The target is a DUF6892 domain-containing protein from Actinomycetes. Its site is rich in acidic residues and stretches from a set of strands, across glycine-rich loops, to helices bearing aromatic side chains.

Target sequence: MKDFDDFVVKLMVIEQLLDEEGGIEAPHSNAWDWLEEARGIDHDGAEDLIYGEYFAKRIPEIETWARDLEISAEQMAGITELDWDGGLDIFMLMAPSWDGEDDLFDVATWTDVTPERFPALTSLTYVGELEDSVREALEAADVELEQF

The starting design is a helical minibinder of 78 residues: MEEKEKERRRLKKIAKITLREIKRRANFDFVMLKEPYRKNPPFSDPHAYDNFQKKVNALLDEIEEEGKKEIDKYVDSL

Here is the predicted structure of the unmutated complex.
């Protein structure tokens, strides 16, 4: 029930659980259908938003859905890998026109990623800098760290 | 032994990341290629571009799944 300090770390967690086994099912498989239902608009209206106001940006309704998700300790205990890469399905769902060239999905802090919260974690793939305290705790737990 | 297995895991991760980045790039390219025509498409089917994008994405999903399996099999043989 603890919230995440970093939203993008939460998205990495959601990515790992976004299937039948993980227990998270998105209401829609794409941003167009999501906007159509949430705003009561047609496909052309959703396109206008994606090409206009939300070009290269997060879709608010999908972001809210992701922020409001409650992830159980049981779900967290099932996670063996956390991976950051620009091709995560959750990124493409939330920001369908993102070009991968800015910091929209950069992780600001890795402090959520602890052996206590992720007792089954064996691997973390990350970009940027991993805080010394985070690295030390994960190495002590034999978590394989790969910087990309 | 541990070093070799660690390297196998790294190679599998590289392949996974590469295949996912290709899908992201293709999705963005569709966004940009469709823009000039989305309001006034040359085809009588108003969903032609959406259906094309769906077909290409389904093919890319298949390549990701099957390609990953083949790469993993090769990596496991090293």

Every statement about binding here rests on computed structures and computed outcomes, with no experimental measurement behind it. Mutations are always in the binder, and target residues are identified as such.

What do Ile14Lys, Arg24Met and Glu35Arg, all in the first helix, do to the starting design? The mutant is predicted to bind more weakly. Originally, Ile14 rests against target Phe148, Glu35 against target Tyr51, and Arg24 hydrogen-bonds to the backbone of target Asp99. The mutant cannot be placed reliably on the target, so its contacts offer no explanation.

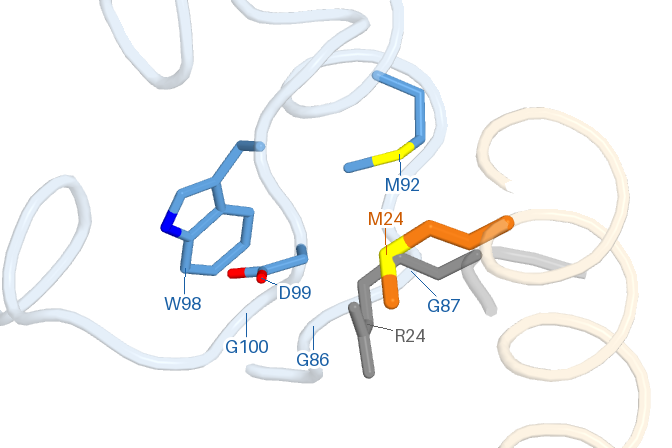
Arg24Met, with the old side chain gray, the new one orange, and target residues including Gly86, Met92, Trp98 and Asp99 blue. In every panel, a dashed line is a polar contact in that particular model; the text counts only contacts that most of the models share.

Suppose Arg24Met comes with Val31Leu and Glu64Tyr instead? The result is a large predicted gain, and this mutant becomes the running best. Met24 gives up arginine's hydrogen bond but lies against target Gly86, Gly87, Met92 and Asp99. The longer Leu31 keeps valine's contacts and also reaches target Trp32, while binder Arg25 now engages target Asp99 and Glu101. Position 64, in the second helix, has no lasting contact before or after. Better nonpolar packing and the recruited arginine plausibly help, though no mutation is tested alone.

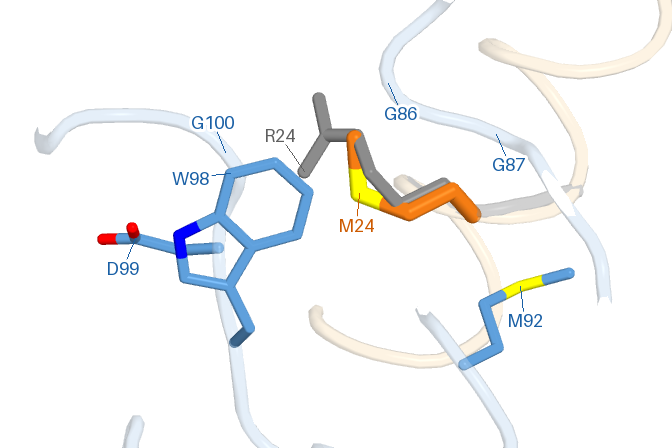
Arg24Met among target Gly86, Gly87, Met92 and Asp99.

How does this running best respond to Met24Arg, Phe28Tyr and Lys39Gly? Predicted affinity decreases sharply. Arg24 recovers its backbone hydrogen bond, but neighboring Arg25 lets go of target Asp99 and Glu101. Tyr28 lacks phenylalanine's contact with target Ser97, and Gly39, in the binder's loop, cannot keep the salt bridge to target Asp48. Any of these losses could contribute.

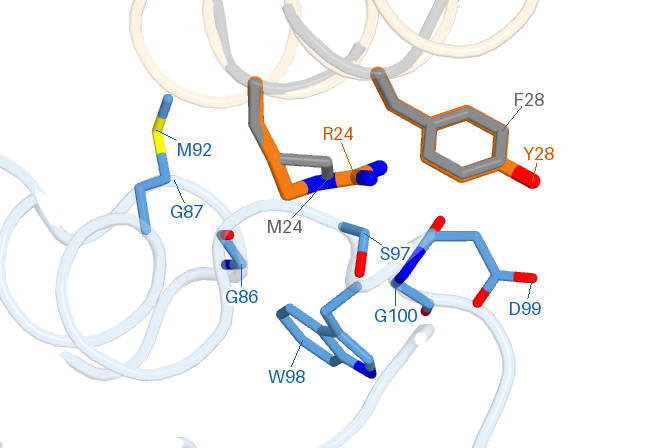
Met24Arg and Phe28Tyr beside target Met92, Ser97, Trp98 and Asp99.

What about exchanging one aliphatic side chain for another through Ile14Val, Ile17Leu and Leu31Val? These are expected to reduce affinity greatly, and no dependable complex emerges. In the running best, both isoleucines touch target Phe148, and Leu31 reaches target Trp32. Side-chain length and branching may therefore matter as well as hydrophobicity.

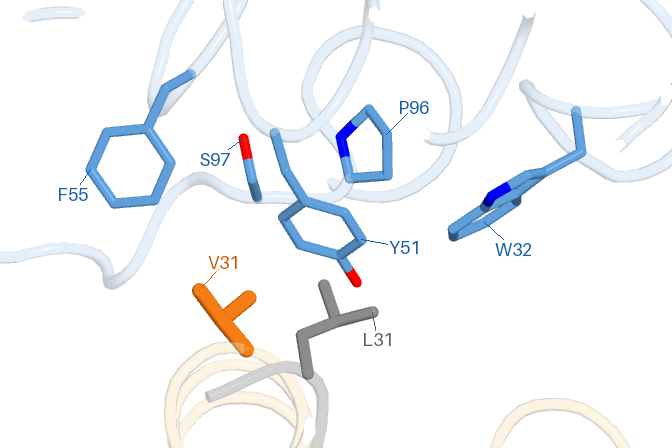
Leu31Val near target Trp32, Tyr51 and Ser97.

Where do Arg10His, Ile17Tyr and Glu35Ala lead? They bring a predicted loss. Local contacts survive: His10 meets target Glu146, now with a hydrogen bond, Tyr17 covers target Asp85 and Phe148, and Ala35 still touches target Tyr51. However, binder Lys13 loses its salt bridges to target Glu81 and Asp83, perhaps because the new rings nearby shift it.

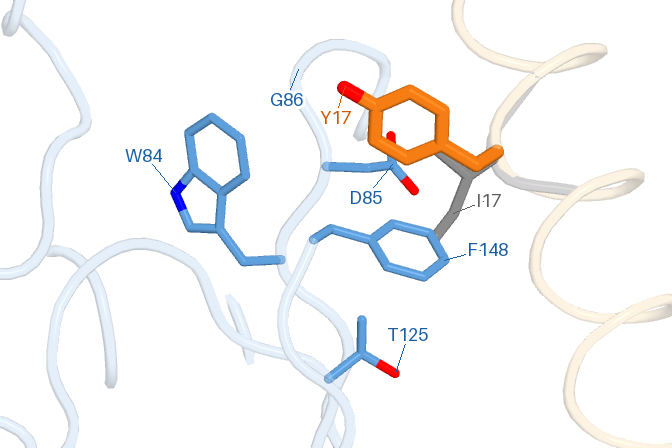
Ile17Tyr beside target Asp85 and Phe148.

What happens with Lys13Glu alone? This mutant is predicted to bind far more weakly. Lys13 pairs with Glu81 and Asp83 on a target strand and hydrogen-bonds to target Ser123 and Thr125. Glutamate keeps the bond to the threonine but puts a negative charge beside those acids. This single mutation accounts for the loss, most likely by turning attraction into repulsion.

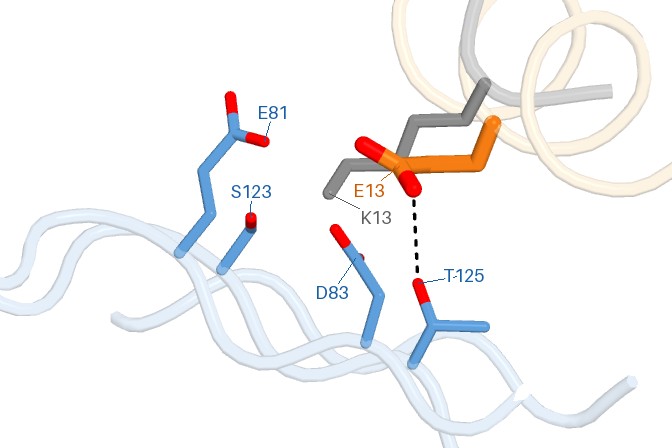
Lys13Glu among target Glu81, Asp83, Ser123 and Thr125.

How do Glu21Pro, Leu31Met and Glu35Asp fare together? Predicted affinity falls steeply, and the mutant's placement is uncertain. Beforehand, Glu21 hydrogen-bonds to the backbone of target Gly86, while Leu31 and Glu35 lean on target Tyr51. Proline lacks the amide hydrogen that a helix needs, making it a reasonable suspect, although the other mutations may share the blame.

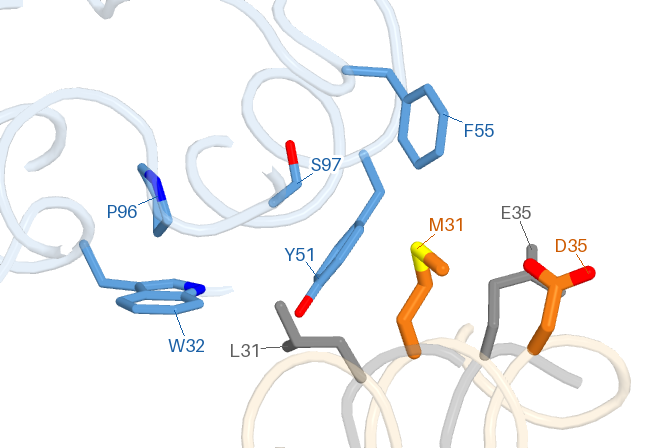
Leu31Met and Glu35Asp near target Trp32, Tyr51 and Phe55.

What if Met24Arg and Phe28Tyr are joined by Leu31Val? A large predicted loss follows. Val31 falls short of target Trp32, Tyr28 leaves target Ser97, and binder Arg25 again releases target Asp99 and Glu101. Binder Lys39 is intact this time, which suggests that the shared pair at 24 and 28 is unfavorable, without separating its effect from that of Val31.

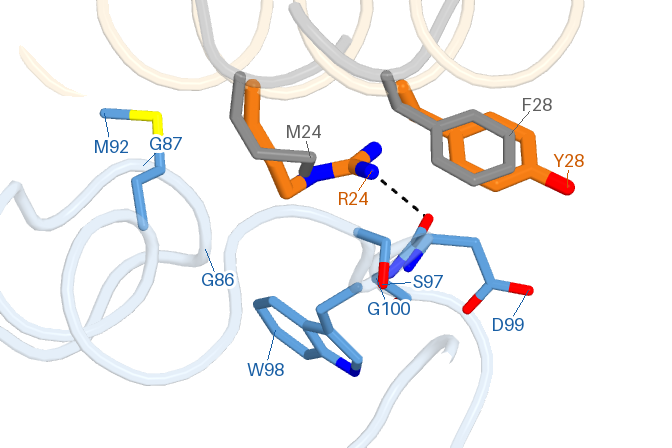
Met24Arg and Phe28Tyr with target Gly86, Ser97, Trp98 and Asp99.

What is the effect of Arg10Ile, Lys13Ile and Arg25Glu? The mutant is predicted to bind much more weakly, with no trustworthy bound arrangement. The original residues meet target acids: Arg10 at Glu146, Lys13 at Glu81 and Asp83, and Arg25 at Glu101. Removing or reversing their positive charges probably spoils the match to this negative surface.

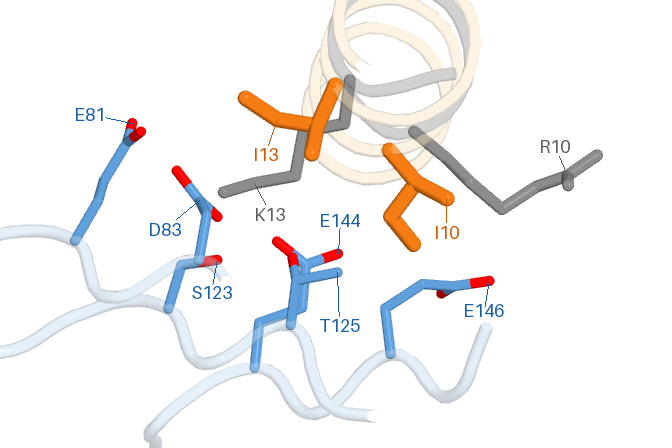
Lys13Ile and Arg10Ile, overlaid on the earlier design's pose, near target Glu81, Asp83 and Glu146.

Which way do Arg9His, Arg20Asn and Lys39Arg move the design? They are expected to reduce affinity. His9 only grazes target Glu144, formerly a salt-bridge partner. Asn20 offers a hydrogen bond to target Asp85, where arginine paired with target Glu15 and Asp85. Since Arg39 preserves the bridge to target Asp48, the shorter, largely neutral residues at 9 and 20 are the likelier cause.

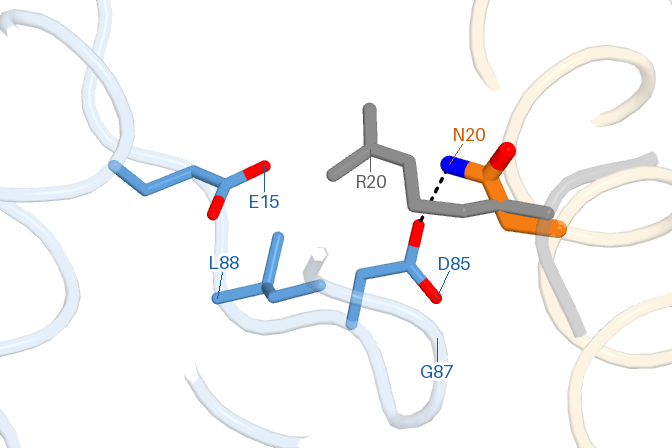
Arg20Asn among target Glu15, Asp85, Gly87 and Leu88.

How does Lys16Arg compare with the running best? Predicted affinity is essentially unchanged, and lysine stays. Lys16 forms salt bridges with target Glu81 and Asp83, whereas Arg16 holds no lasting contact. Those bridges may be dispensable while the position remains positive and binder Lys13 serves the same acids.

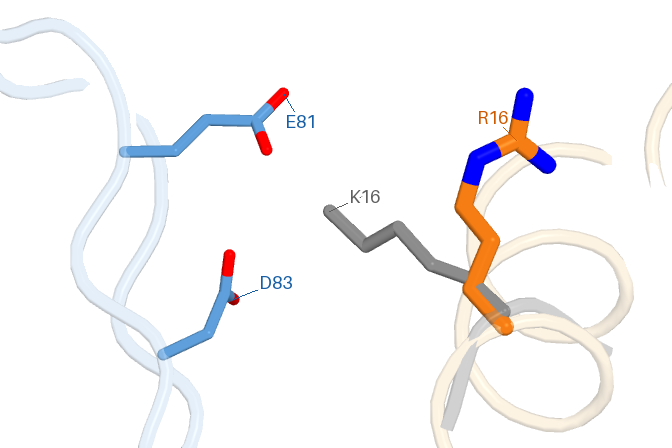
Lys16Arg beside target Glu81 and Asp83.

What comes of Lys23Arg, Asn27Tyr and Asp61Asn? This mutant is predicted to bind more tightly, and all three mutations are carried forward. Arg23 retains lysine's salt bridge to target Asp89 and adds a hydrogen bond to the backbone of target Gly87, as arginine's broad, donor-rich tip allows. Asn27 only brushed target Met92, and neither Tyr27 nor Asn61 makes a persistent contact here. Arg23 is a plausible contributor, but its effect is not isolated.

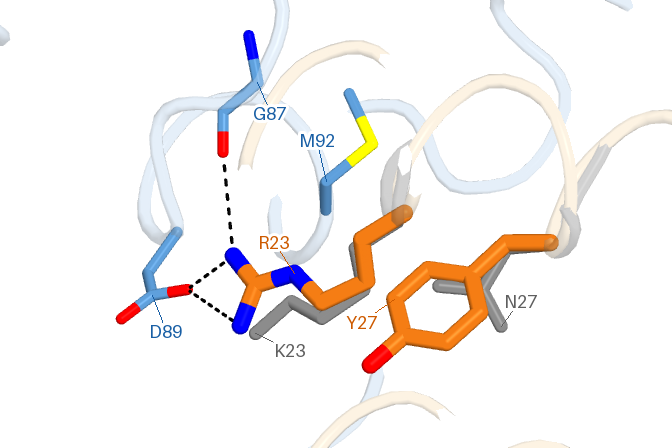
Lys23Arg and Asn27Tyr near target Gly87, Asp89 and Met92.

How does the new running best take Arg10Lys, Lys13Pro and Arg38Lys? The predicted loss is large, and the complex cannot be modelled with confidence. The lysines conserve the charge of arginines that paired with target Glu146 and Asp48. Pro13 removes the partner of target Glu81 and Asp83 and may also distort the helix, so it seems the likeliest cause.

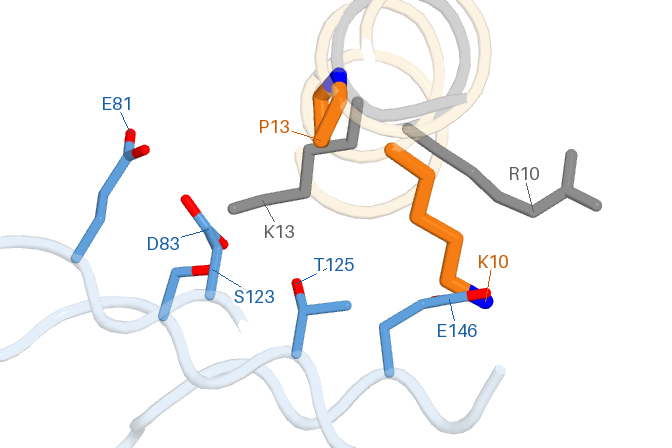
Lys13Pro and Arg10Lys, overlaid on the earlier design's pose, near target Glu81, Asp83 and Glu146.

And Ile17Ala, Phe28Leu and Glu35Val? Predicted affinity decreases. Ala17 and Val35 keep the same target partners, although alanine offers less surface. Leu28 still touches target Ser97 and Asp99 but misses target Phe55, and binder Ile14 slips off target Phe148. Thinner packing against these aromatic rings may explain the result.

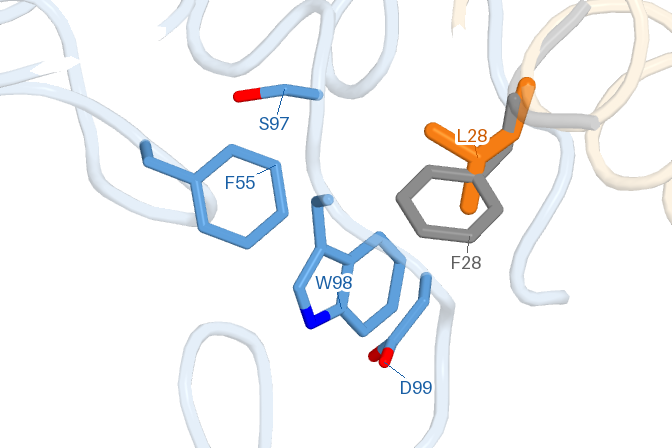
Phe28Leu beside target Phe55, Ser97 and Asp99.

What follows from Lys13Arg, Arg38Gln and Gln53Leu? Much weaker binding is predicted, without a reliable structure to show why. In the running best, Lys13 sits among target Glu81, Asp83 and Ser123, Arg38 pairs with target Asp48, and Gln53 merely skims the target. Arginine may fit poorly at 13 despite its charge, or the neutral Gln38 may be the costly change.

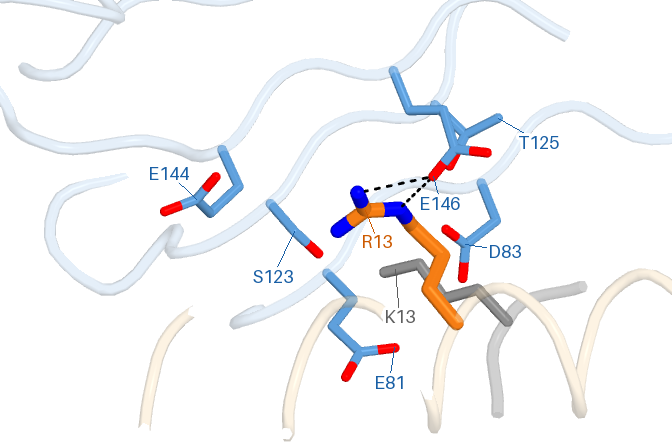
Lys13Arg among target Glu81, Asp83, Ser123 and Thr125.

What does Asn57Tyr do in the second helix? It is expected to enhance affinity, and it is kept. Asn57 has no stable contact with the target, whereas Tyr57 settles against target Trp32. The gain belongs to this lone mutation, probably because the larger ring reaches and covers more of the tryptophan that binder Leu31 also touches.

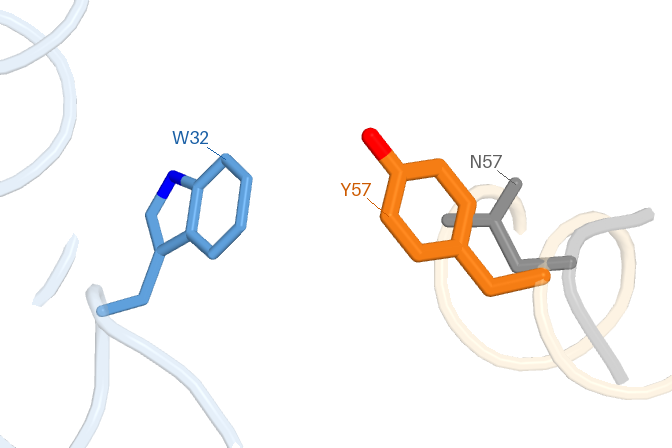
Asn57Tyr beside target Trp32.

The best design overall carries Lys23Arg, Arg24Met, Asn27Tyr, Val31Leu, Asn57Tyr, Asp61Asn and Glu64Tyr. It has a confidently modelled interface and is predicted to bind far more tightly than the starting design.

Its sequence is: MEEKEKERRRLKKIAKITLREIRMRAYFDFLMLKEPYRKNPPFSDPHAYDNFQKKVYALLNEIYEEGKKEIDKYVDSL

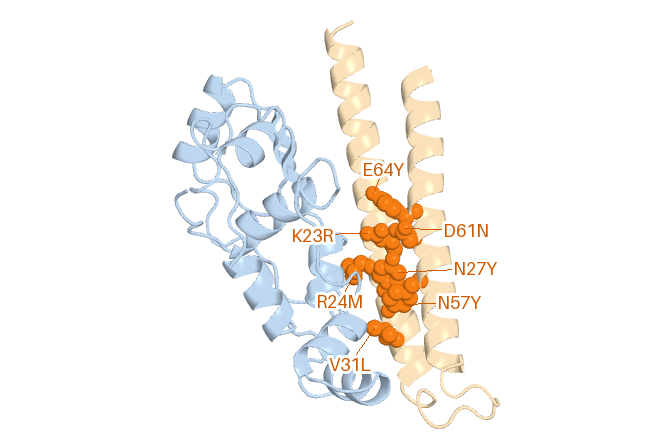
The final complex, with the target pale blue, the binder pale orange, and side chains that differ from the start as orange spheres.

Against this target, the predictions favor a long helix that presents positive side chains to the acids. The clearest case is Lys13, beside target Asp83. Evidence from combined mutations also supports Arg20 at target Glu15 and Asp85, Arg23 at target Asp89, Arg25 at target Glu101, and Arg38 and Lys39 at target Asp48. Position 16 accepts lysine or arginine.

The predictions also favor nonpolar side chains large enough to reach their partners: Ile14 and Ile17 on target Phe148, Met24 by target Met92, Phe28 on target Phe55, Leu31 against target Trp32 and Tyr51, and Tyr57 on target Trp32. Of these, only Tyr57 is tested alone. The predictions argue against a negative charge at 13 and, less directly, against prolines in the first helix, shorter packing residues, and stripping positive charge from the binding face.